Target, a TonB family protein from Novosphingobium (possibly a single domain of it): MERRFSLAISLMALLVSLPVQADPAATHDNAIVVVSPSLEAWSAQLFKDLDSKLQYPPSLAGMPLHTGVVAVKFNCSDSGAPAGIELQKSSGHRDLDFATMRAVKRISTLHPLPRGLTDDQKYIVRVLFSDTPEDMRAQGEKMRSEAARSNAWFTKGGNVAALEIVPLGG

Starting binder, a nanobody (VHH) of 118 residues: QVQLQESGGGLVQAGGSLRLSCAASGTTFPLGVMGWYRQAPGKERELVAGIYGTIYIYYADSVKSRFTISRDNAKNTVYLQMNSLKPEDTAVYYCAAAASSRPDKTYWGQGTQVTVSS

Backbone model:
Amino acid sequence: MERRFSLAISLMALLVSLPVQADPAATHDNAIVVVSPSLEAWSAQLFKDLDSKLQYPPSLAGMPLHTGVVAVKFNCSDSGAPAGIELQKSSGHRDLDFATMRAVKRISTLHPLPRGLTDDQKYIVRVLFSDTPEDMRAQGEKMRSEAARSNAWFTKGGNVAALEIVPLGG
Amino acid sequence: QVQLQESGGGLVQAGGSLRLSCAASGTTFPLGVMGWYRQAPGKERELVAGIYGTIYIYYADSVKSRFTISRDNAKNTVYLQMNSLKPEDTAVYYCAAAASSRPDKTYWGQGTQVTVSS
């Protein structure tokens, strides 16, 4: 019996300002430079952290095993922890929704943010819970594709993982 | 090392009630789902009810509306209130539990006999 989940993260962003803590030499009194990660590297680390916190809700034999997609919206707090965490779209199953909300709340830090994103930026992560490898692949690809299209305003020529960044005003 | 201890079984007349309890011990991790199975003589063990946290409850159709599962997280204990008992509810009732951190493992109690006389 295989219980799997696939991460496809979409960011819904309402950027209040275009944030770049990309002032690499602003606080330099020896050769120390603060380097913002690329969106790709940042997303990969976020997915790794979130994956370590996600757990498929356990079931007993004879109970339904629920499947579906949960969407959770959040932003980055001043400390780097996720904040403003809310259920953007329910899977239709309270156990899946709860497991996803719990995992997002336990993300250790979003800092340092990639160039072009600020603490005002909002993110939507979508988590697929599925019990078949075929469904994991098919829906996972769809979710990643949708996130990439949603993020095109931000990346403009880069491949962004399944992380959606919603444009200002859009 | 996880141990589940059932109590509350016995003999009762049809139409009567019983309350089963199952206390979990020996765990350092949450038992996210707990539930009750039953096995009548000559039959396969079947799920009666399950509870995930305090947010999702499942009942077998045969016991829906008559049985109520509940949970006391502070005592690490699950309960099964069985009302309007029928002779066909006669079985050994087993407590079961599982954890997200141990997805391939089901923990079992030793069972408690429930006998419903007609």

The site has two main parts: a target loop running from Gln55 to His66, and a helix carrying Arg94, Asp95, Phe98, Ala99 and Arg102. The middle of the loop, with Pro57, Pro58, Leu60 and Met63, is largely nonpolar, while the helix mixes charged side chains with an aromatic ring. The starting nanobody meets the loop with residues from all three CDRs and the framework, and reaches the helix through CDR2. Residues are numbered sequentially along each chain, without an antibody numbering scheme.

All structures here are predicted, and every verdict on binding is calculated from their interfaces, not measured. Each mutant is built on and compared with the baseline, the best design up to that point.

## Mutant 1: G50V and Y52R

Both mutations fall in CDR2, where Gly50 only grazes the target's Met63 and Tyr52 lies against its Pro57, Pro58 and Asp95. Computed binding goes down, and the starting design remains the baseline.

Val50 reaches the target's Leu60 and Met63. Arg52 keeps the tyrosine's partners, adds Met63, hydrogen-bonds to the Pro58 backbone and forms a salt bridge with Asp95. Nearby, the binder's Tyr56 gains a hydrogen bond to the Pro64 backbone, but its Ile55, Tyr58 and Ser100 lose the target's Phe98, Met63 and Gln55, respectively. The new contacts may not make up for this disturbed packing, though neither mutation can be blamed individually.

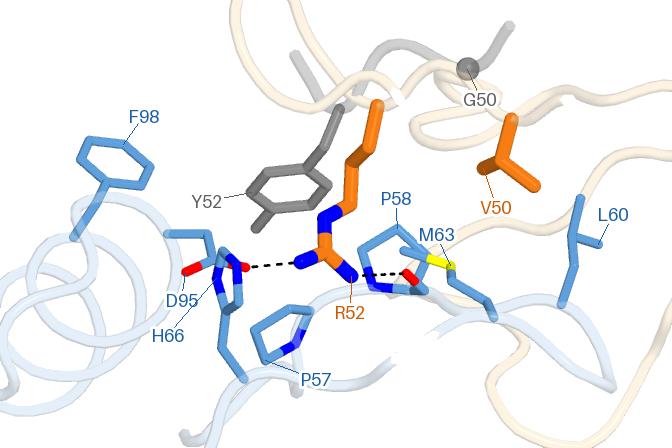
G50V and Y52R near the target's Pro57, Pro58, Leu60, Met63 and Asp95, with old side chains in gray, new ones in orange and target residues in blue. These views use one predicted model apiece and draw its polar contacts as dashes; a bond that most other predictions lack is treated as absent in the text.

## Mutant 2: V33T

Val33, in CDR1, rests against the target's Pro58, Ser59, Leu60 and Met63. With threonine in its place, computed binding goes up, and V33T enters the baseline.

Thr33 still packs against Pro58, Leu60 and Met63, and although Ser59 drops away, it adds a hydrogen bond to the Pro58 backbone. Threonine has nearly the shape of valine, with a hydroxyl in place of a methyl. It probably satisfies a backbone carbonyl of the loop without upsetting the fit.

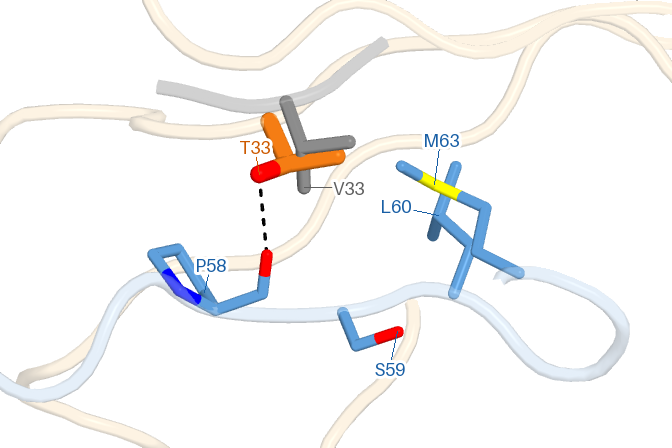
V33T beside the target's Pro58, Ser59, Leu60 and Met63.

## Mutant 3: A98I

The binder's Ala98, in CDR3, makes only glancing contact with the target's Pro58, Ser59 and Leu60. Isoleucine here leaves computed binding about level, so the mutation is not kept.

Ile98 packs against Pro58 and Leu60, and the binder's Ser100 also meets Pro58. However, the binder's Ala96 loses Leu60, and Ser100 gives up a hydrogen bond to the backbone of the target's Tyr56. The gains and losses appear to cancel.

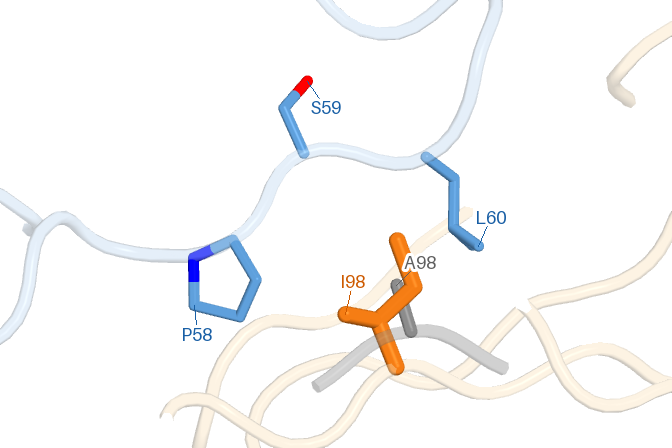
A98I next to the target's Pro58, Ser59 and Leu60.

## Mutant 4: I55V

Ile55, in CDR2, leans on Arg94 and Phe98 of the target helix, and its backbone hydrogen-bonds to Arg94. Trimming it to valine sends computed binding up. The baseline now carries V33T and I55V.

Val55 holds on to Phe98 alone in this model, so the contacts do not explain the gain. A shorter branched side chain may simply sit more easily against the helix.

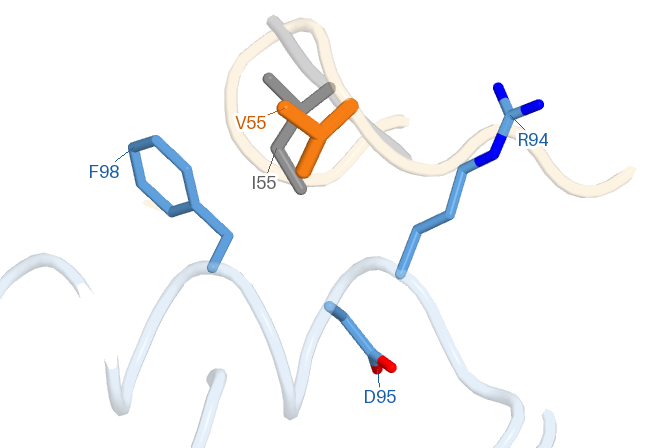
I55V with the target's Arg94, Asp95 and Phe98.

## Mutant 5: G32L and S100E

Gly32, in CDR1, just brushes the target's Pro58. Ser100, in CDR3, touches the target's Gln55 and hydrogen-bonds to the backbone of its Tyr56. Together the mutations bring computed binding down, and the pair is dropped.

Leu32 finds no lasting partner. Glu100 trades the serine's hydrogen bond for a salt bridge with the target's Arg102 and packs against Gln55 and Pro58, while the binder's Leu31 also meets Arg102. Glycine permits backbone shapes that leucine disfavors, so CDR1 may be strained, but this mutant alone cannot separate the two changes.

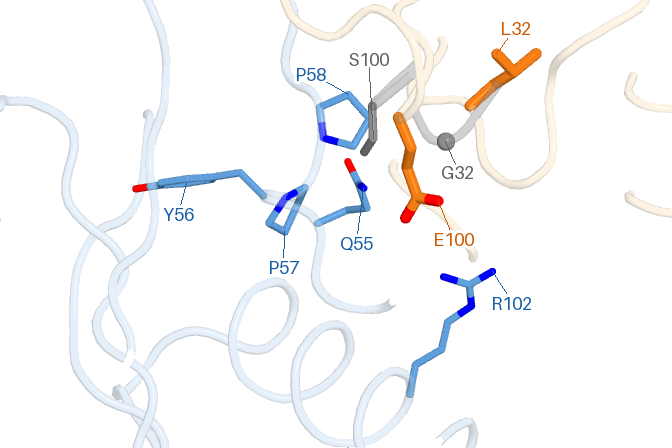
S100E and G32L, with the target's Gln55, Tyr56, Pro58 and Arg102.

## Mutant 6: S100E

This time the only change is at Ser100, which contacts Gln55 and the Tyr56 backbone on the target. Computed binding holds roughly steady, and the baseline is unchanged.

Glu100 again pairs with Arg102 and lies against Gln55 and Pro58, and the binder's Ala98 settles onto Pro58. The salt bridge may only repay the lost hydrogen bond and the cost of stripping water from charged groups. The comparison also points to G32L as the source of the decline in mutant 5.

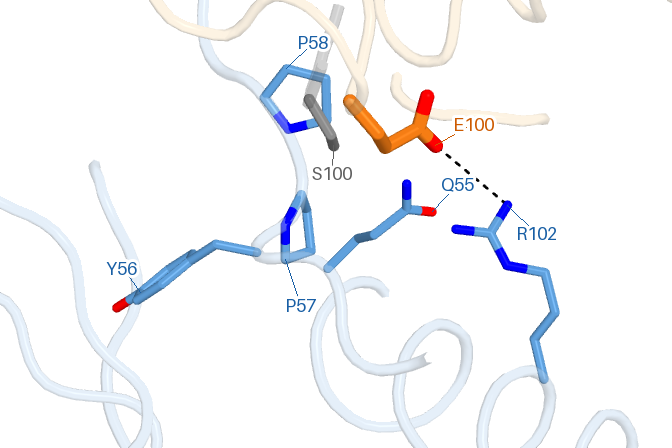
S100E among the target's Gln55, Tyr56, Pro58 and Arg102.

## Mutant 7: T33L

The binder's Thr33 hydrogen-bonds to the target's Pro58 backbone and packs against Pro58, Leu60 and Met63. With leucine there, computed binding goes down sharply, so threonine stays.

Leu33 touches the same residues plus Ser59, but cannot make the hydrogen bond. Valine lacked that bond too, so the size of the drop suggests an added problem of shape: leucine is longer and branches farther from the backbone, and may crowd the loop.

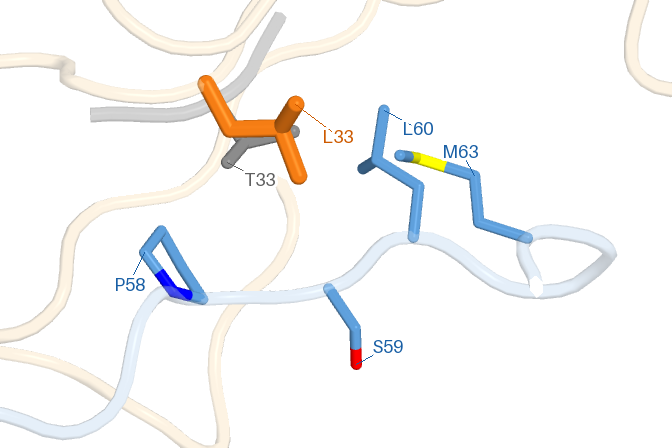
T33L against the target's Pro58, Ser59, Leu60 and Met63.

## Mutant 8: T33E

Glutamate replaces Thr33, which is tucked among the target's Pro58, Leu60 and Met63 and bonded to the Pro58 backbone. The result is a steep fall in computed binding, and the mutation is set aside.

The prediction yields no reliable pose, so no new contacts can be read. A long, charged side chain is plausibly a poor match for these nonpolar neighbors, and a carboxylate cannot donate a hydrogen bond to a backbone carbonyl.

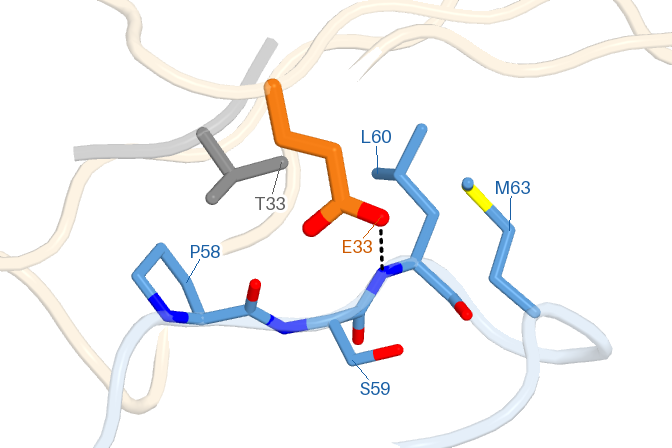
T33E with the target's Pro58, Ser59, Leu60 and Met63.

## Mutant 9: T33F and I51L

This mutant changes Thr33, with its hold on the target's Pro58, Leu60 and Met63, along with Ile51 in CDR2, which scarcely reaches Met63. Computed binding goes far down, and neither mutation is retained.

Again the complex cannot be placed with confidence. An oversized ring at position 33 would fit the pattern set by leucine and glutamate, although I51L may contribute as well.

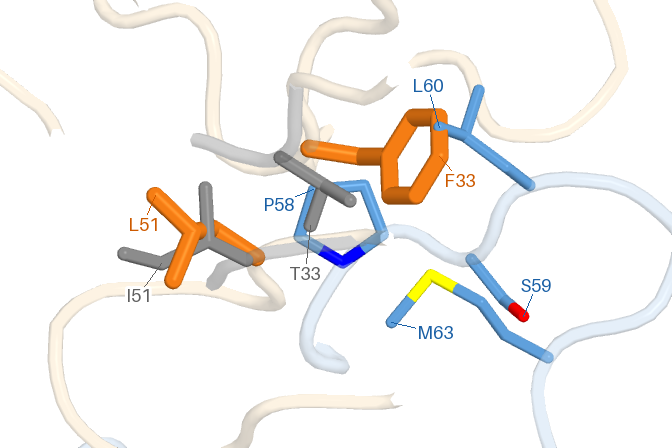
T33F and I51L laid onto the baseline's pose, near the target's Pro58, Ser59, Leu60 and Met63.

## Mutant 10: A96F and P103V

In CDR3, Ala96 sits against the target's Leu60, while Pro103 has no consistent contact with the target. Computed binding drops heavily, leaving the baseline as it was.

No trustworthy pose emerges. Phenylalanine may not fit the space that alanine occupies beside Leu60, or losing the proline may alter the shape of CDR3. The two possibilities remain unresolved.

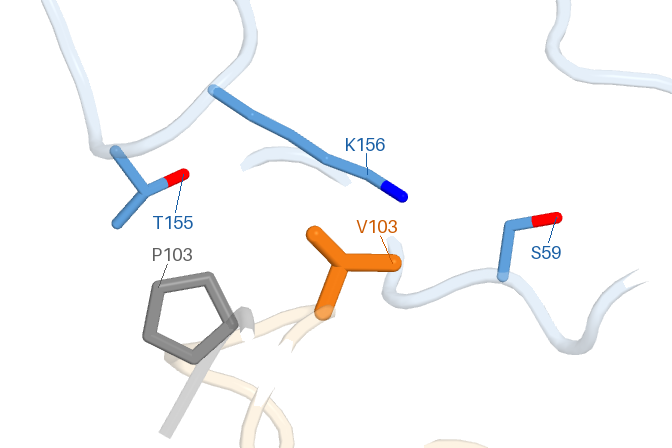
P103V laid onto the baseline's pose, with the target's Ser59, Thr155 and Lys156.

## Mutant 11: A98I

The binder's Ala98, which skims the target's Pro58, Ser59 and Leu60, becomes isoleucine in a baseline that now includes I55V. Computed binding hardly moves, and alanine stays.

As before, Ile98 packs against Pro58 and Leu60, while the binder's Ala96 loses Leu60 and its Ser100 loses the bond to the target's Tyr56 backbone. The extra bulk seems to displace neighboring contacts.

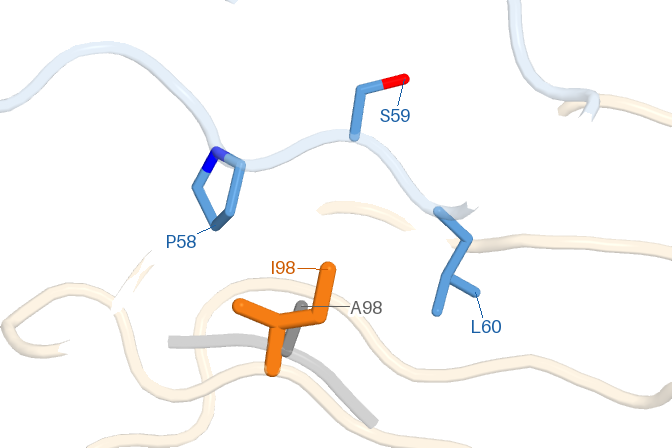
A98I alongside the target's Pro58, Ser59 and Leu60.

## Mutant 12: G53L and S100E

Gly53, in CDR2, has no stable contact with the target, and Ser100 engages the target's Gln55 and Tyr56 backbone. Computed binding goes up, and both mutations join V33T and I55V in the baseline.

Leu53 packs against the target's Phe98. Glu100 forms its salt bridge with Arg102 and touches Gln55 and Pro58, and the binder's Ala98 closes onto Pro58. Since S100E alone made little difference on the same baseline, the gain most likely comes from leucine covering more of the Phe98 ring. Whether it needs Glu100 to do so is untested.

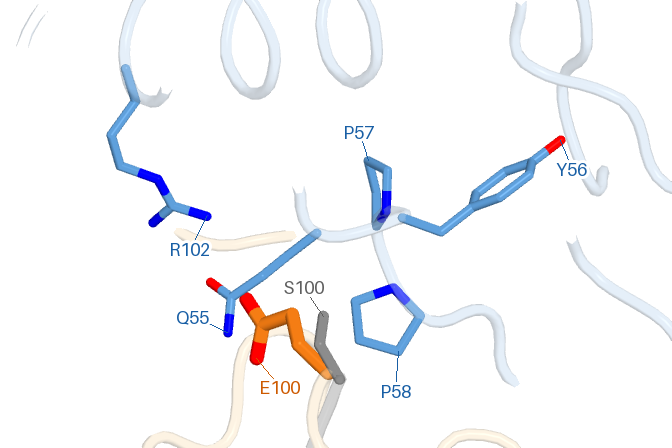
S100E with the target's Gln55, Tyr56, Pro58 and Arg102.

## Mutant 13: A98I

In the current baseline, the binder's Ala98 rests on the target's Pro58. Swapping it for isoleucine leaves computed binding essentially unchanged, and the swap is not adopted.

Ile98 adds contact with the target's Leu60 just as the binder's Ala96 loses it. In every background tried, these two positions appear to compete for the same leucine.

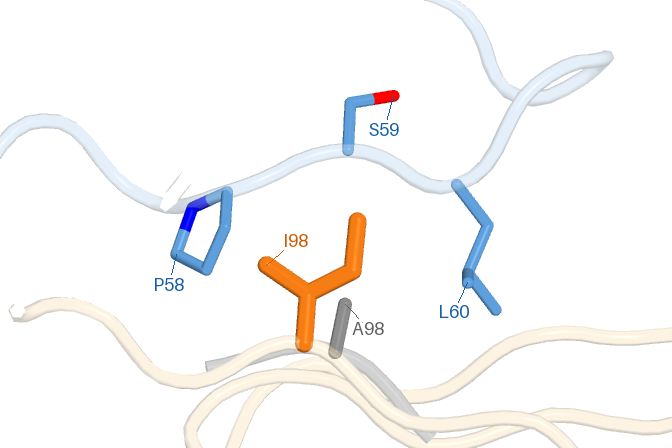
A98I near the target's Pro58, Ser59 and Leu60.

## Mutant 14: Y52V

The binder's Tyr52 spans the two parts of the site, touching Pro57 and Pro58 in the loop and Asp95 on the helix. Valine takes computed binding down, so the tyrosine remains.

Val52 contacts Met63 and Asp95 but neither proline. Its neighbors adjust: the binder's Leu53 picks up Pro57 and its Val55 picks up Arg94 and Asp95, while its Thr33 and Tyr58 both lose Met63. Aromatic rings pack well against prolines, and a small aliphatic side chain probably cannot replace that broad surface.

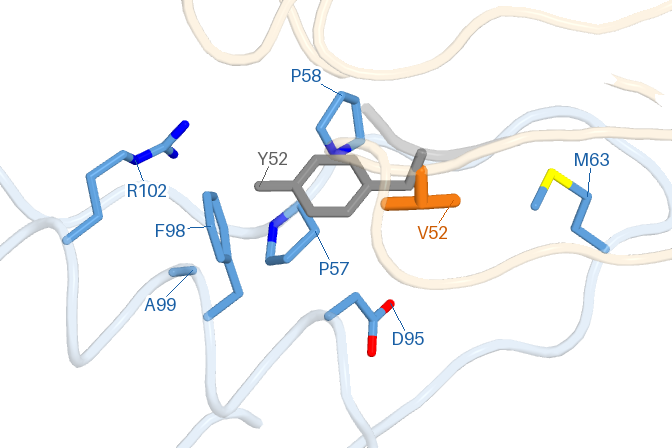
Y52V with the target's Pro57, Pro58, Met63, Asp95 and Phe98.

## Mutant 15: I57A

Ile57, in CDR2, makes no sustained contact with the target. Cutting it back to alanine keeps computed binding about where it was, and the baseline stands.

Ala57 is equally uninvolved, which likely explains the tolerance. Elsewhere the binder's Val55 gains contact with the target's Arg94, and its Glu100 loses the salt bridge to Arg102, a further hint that this bridge contributes little.

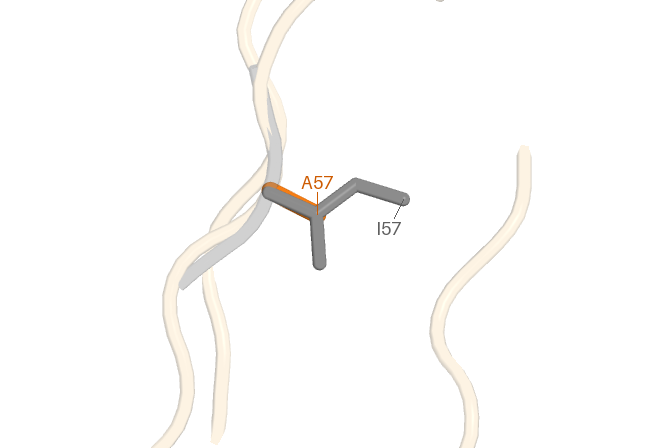
I57A, with no target residue close enough to be drawn.

## Mutant 16: Y52T

Threonine takes the place of the binder's Tyr52, whose ring lies against the target's Pro57, Pro58 and Asp95. Computed binding goes down by a wide margin, and the mutation is discarded.

Thr52 makes only faint contact with Met63 and Asp95. The binder's Thr54 meets Asp95 and Phe98, but its Leu53 and Val55 both lose Phe98, and its Glu100 loses Gln55. Threonine is as small as valine and more polar, so it probably fills the tyrosine's space even less well and lets CDR2 shift on the helix.

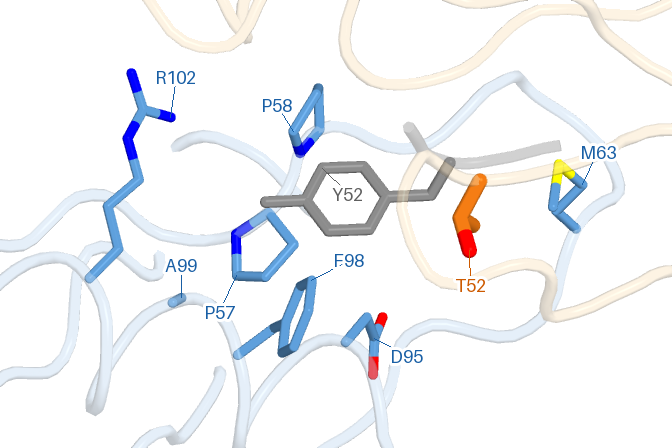
Y52T with the target's Pro57, Pro58, Met63, Asp95 and Phe98.

## The resulting design

The best design overall is mutant 12, carrying V33T, G53L, I55V and S100E. Its computed binding is far above that of the starting nanobody, and its interface is predicted with confidence.

Final sequence: QVQLQESGGGLVQAGGSLRLSCAASGTTFPLGTMGWYRQAPGKERELVAGIYLTVYIYYADSVKSRFTISRDNAKNTVYLQMNSLKPEDTAVYYCAAAAESRPDKTYWGQGTQVTVSS

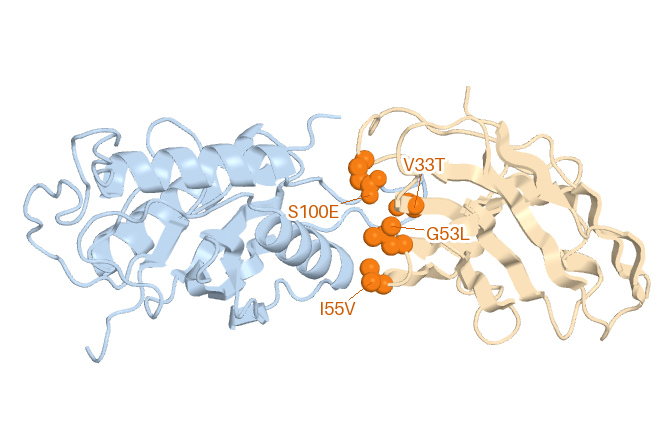
The whole final complex, with the target in pale blue, the binder in pale orange and the side chains that differ from the start as orange spheres.

## What this target wants

Against the target loop, the predictions favor a small, branched side chain at binder position 33. Threonine does best, packing among Pro58, Leu60 and Met63 while hydrogen-bonding to the Pro58 backbone. At position 52 they favor tyrosine, whose ring links Pro57 and Pro58 to Asp95. On the helix they favor nonpolar cover for Phe98, from leucine at 53 and a compact valine at 55, whose backbone also bonds to Arg94 in the final model.

Supporting contacts come from the binder's Tyr37, on Leu60 and the Ala61 backbone; Leu47, on Gly62 and Met63; Tyr56, on Met63, His66 and Asp95; and Tyr58, on Met63 and Pro64. These positions are never varied, so their preferences are unknown. Alanine suffices at 96 and 98, position 57 tolerates trimming, and serine and glutamate at 100 come out about even.

The predictions argue against larger or charged side chains at 33, small ones at 52 and leucine in place of Gly32. G50V with Y52R and A96F with P103V are also disfavored, though only as pairs. Throughout, a close fit to the loop and to Phe98 appears to count for more than an added salt bridge, and extra bulk brings no predicted benefit when it pushes a neighbor off the target.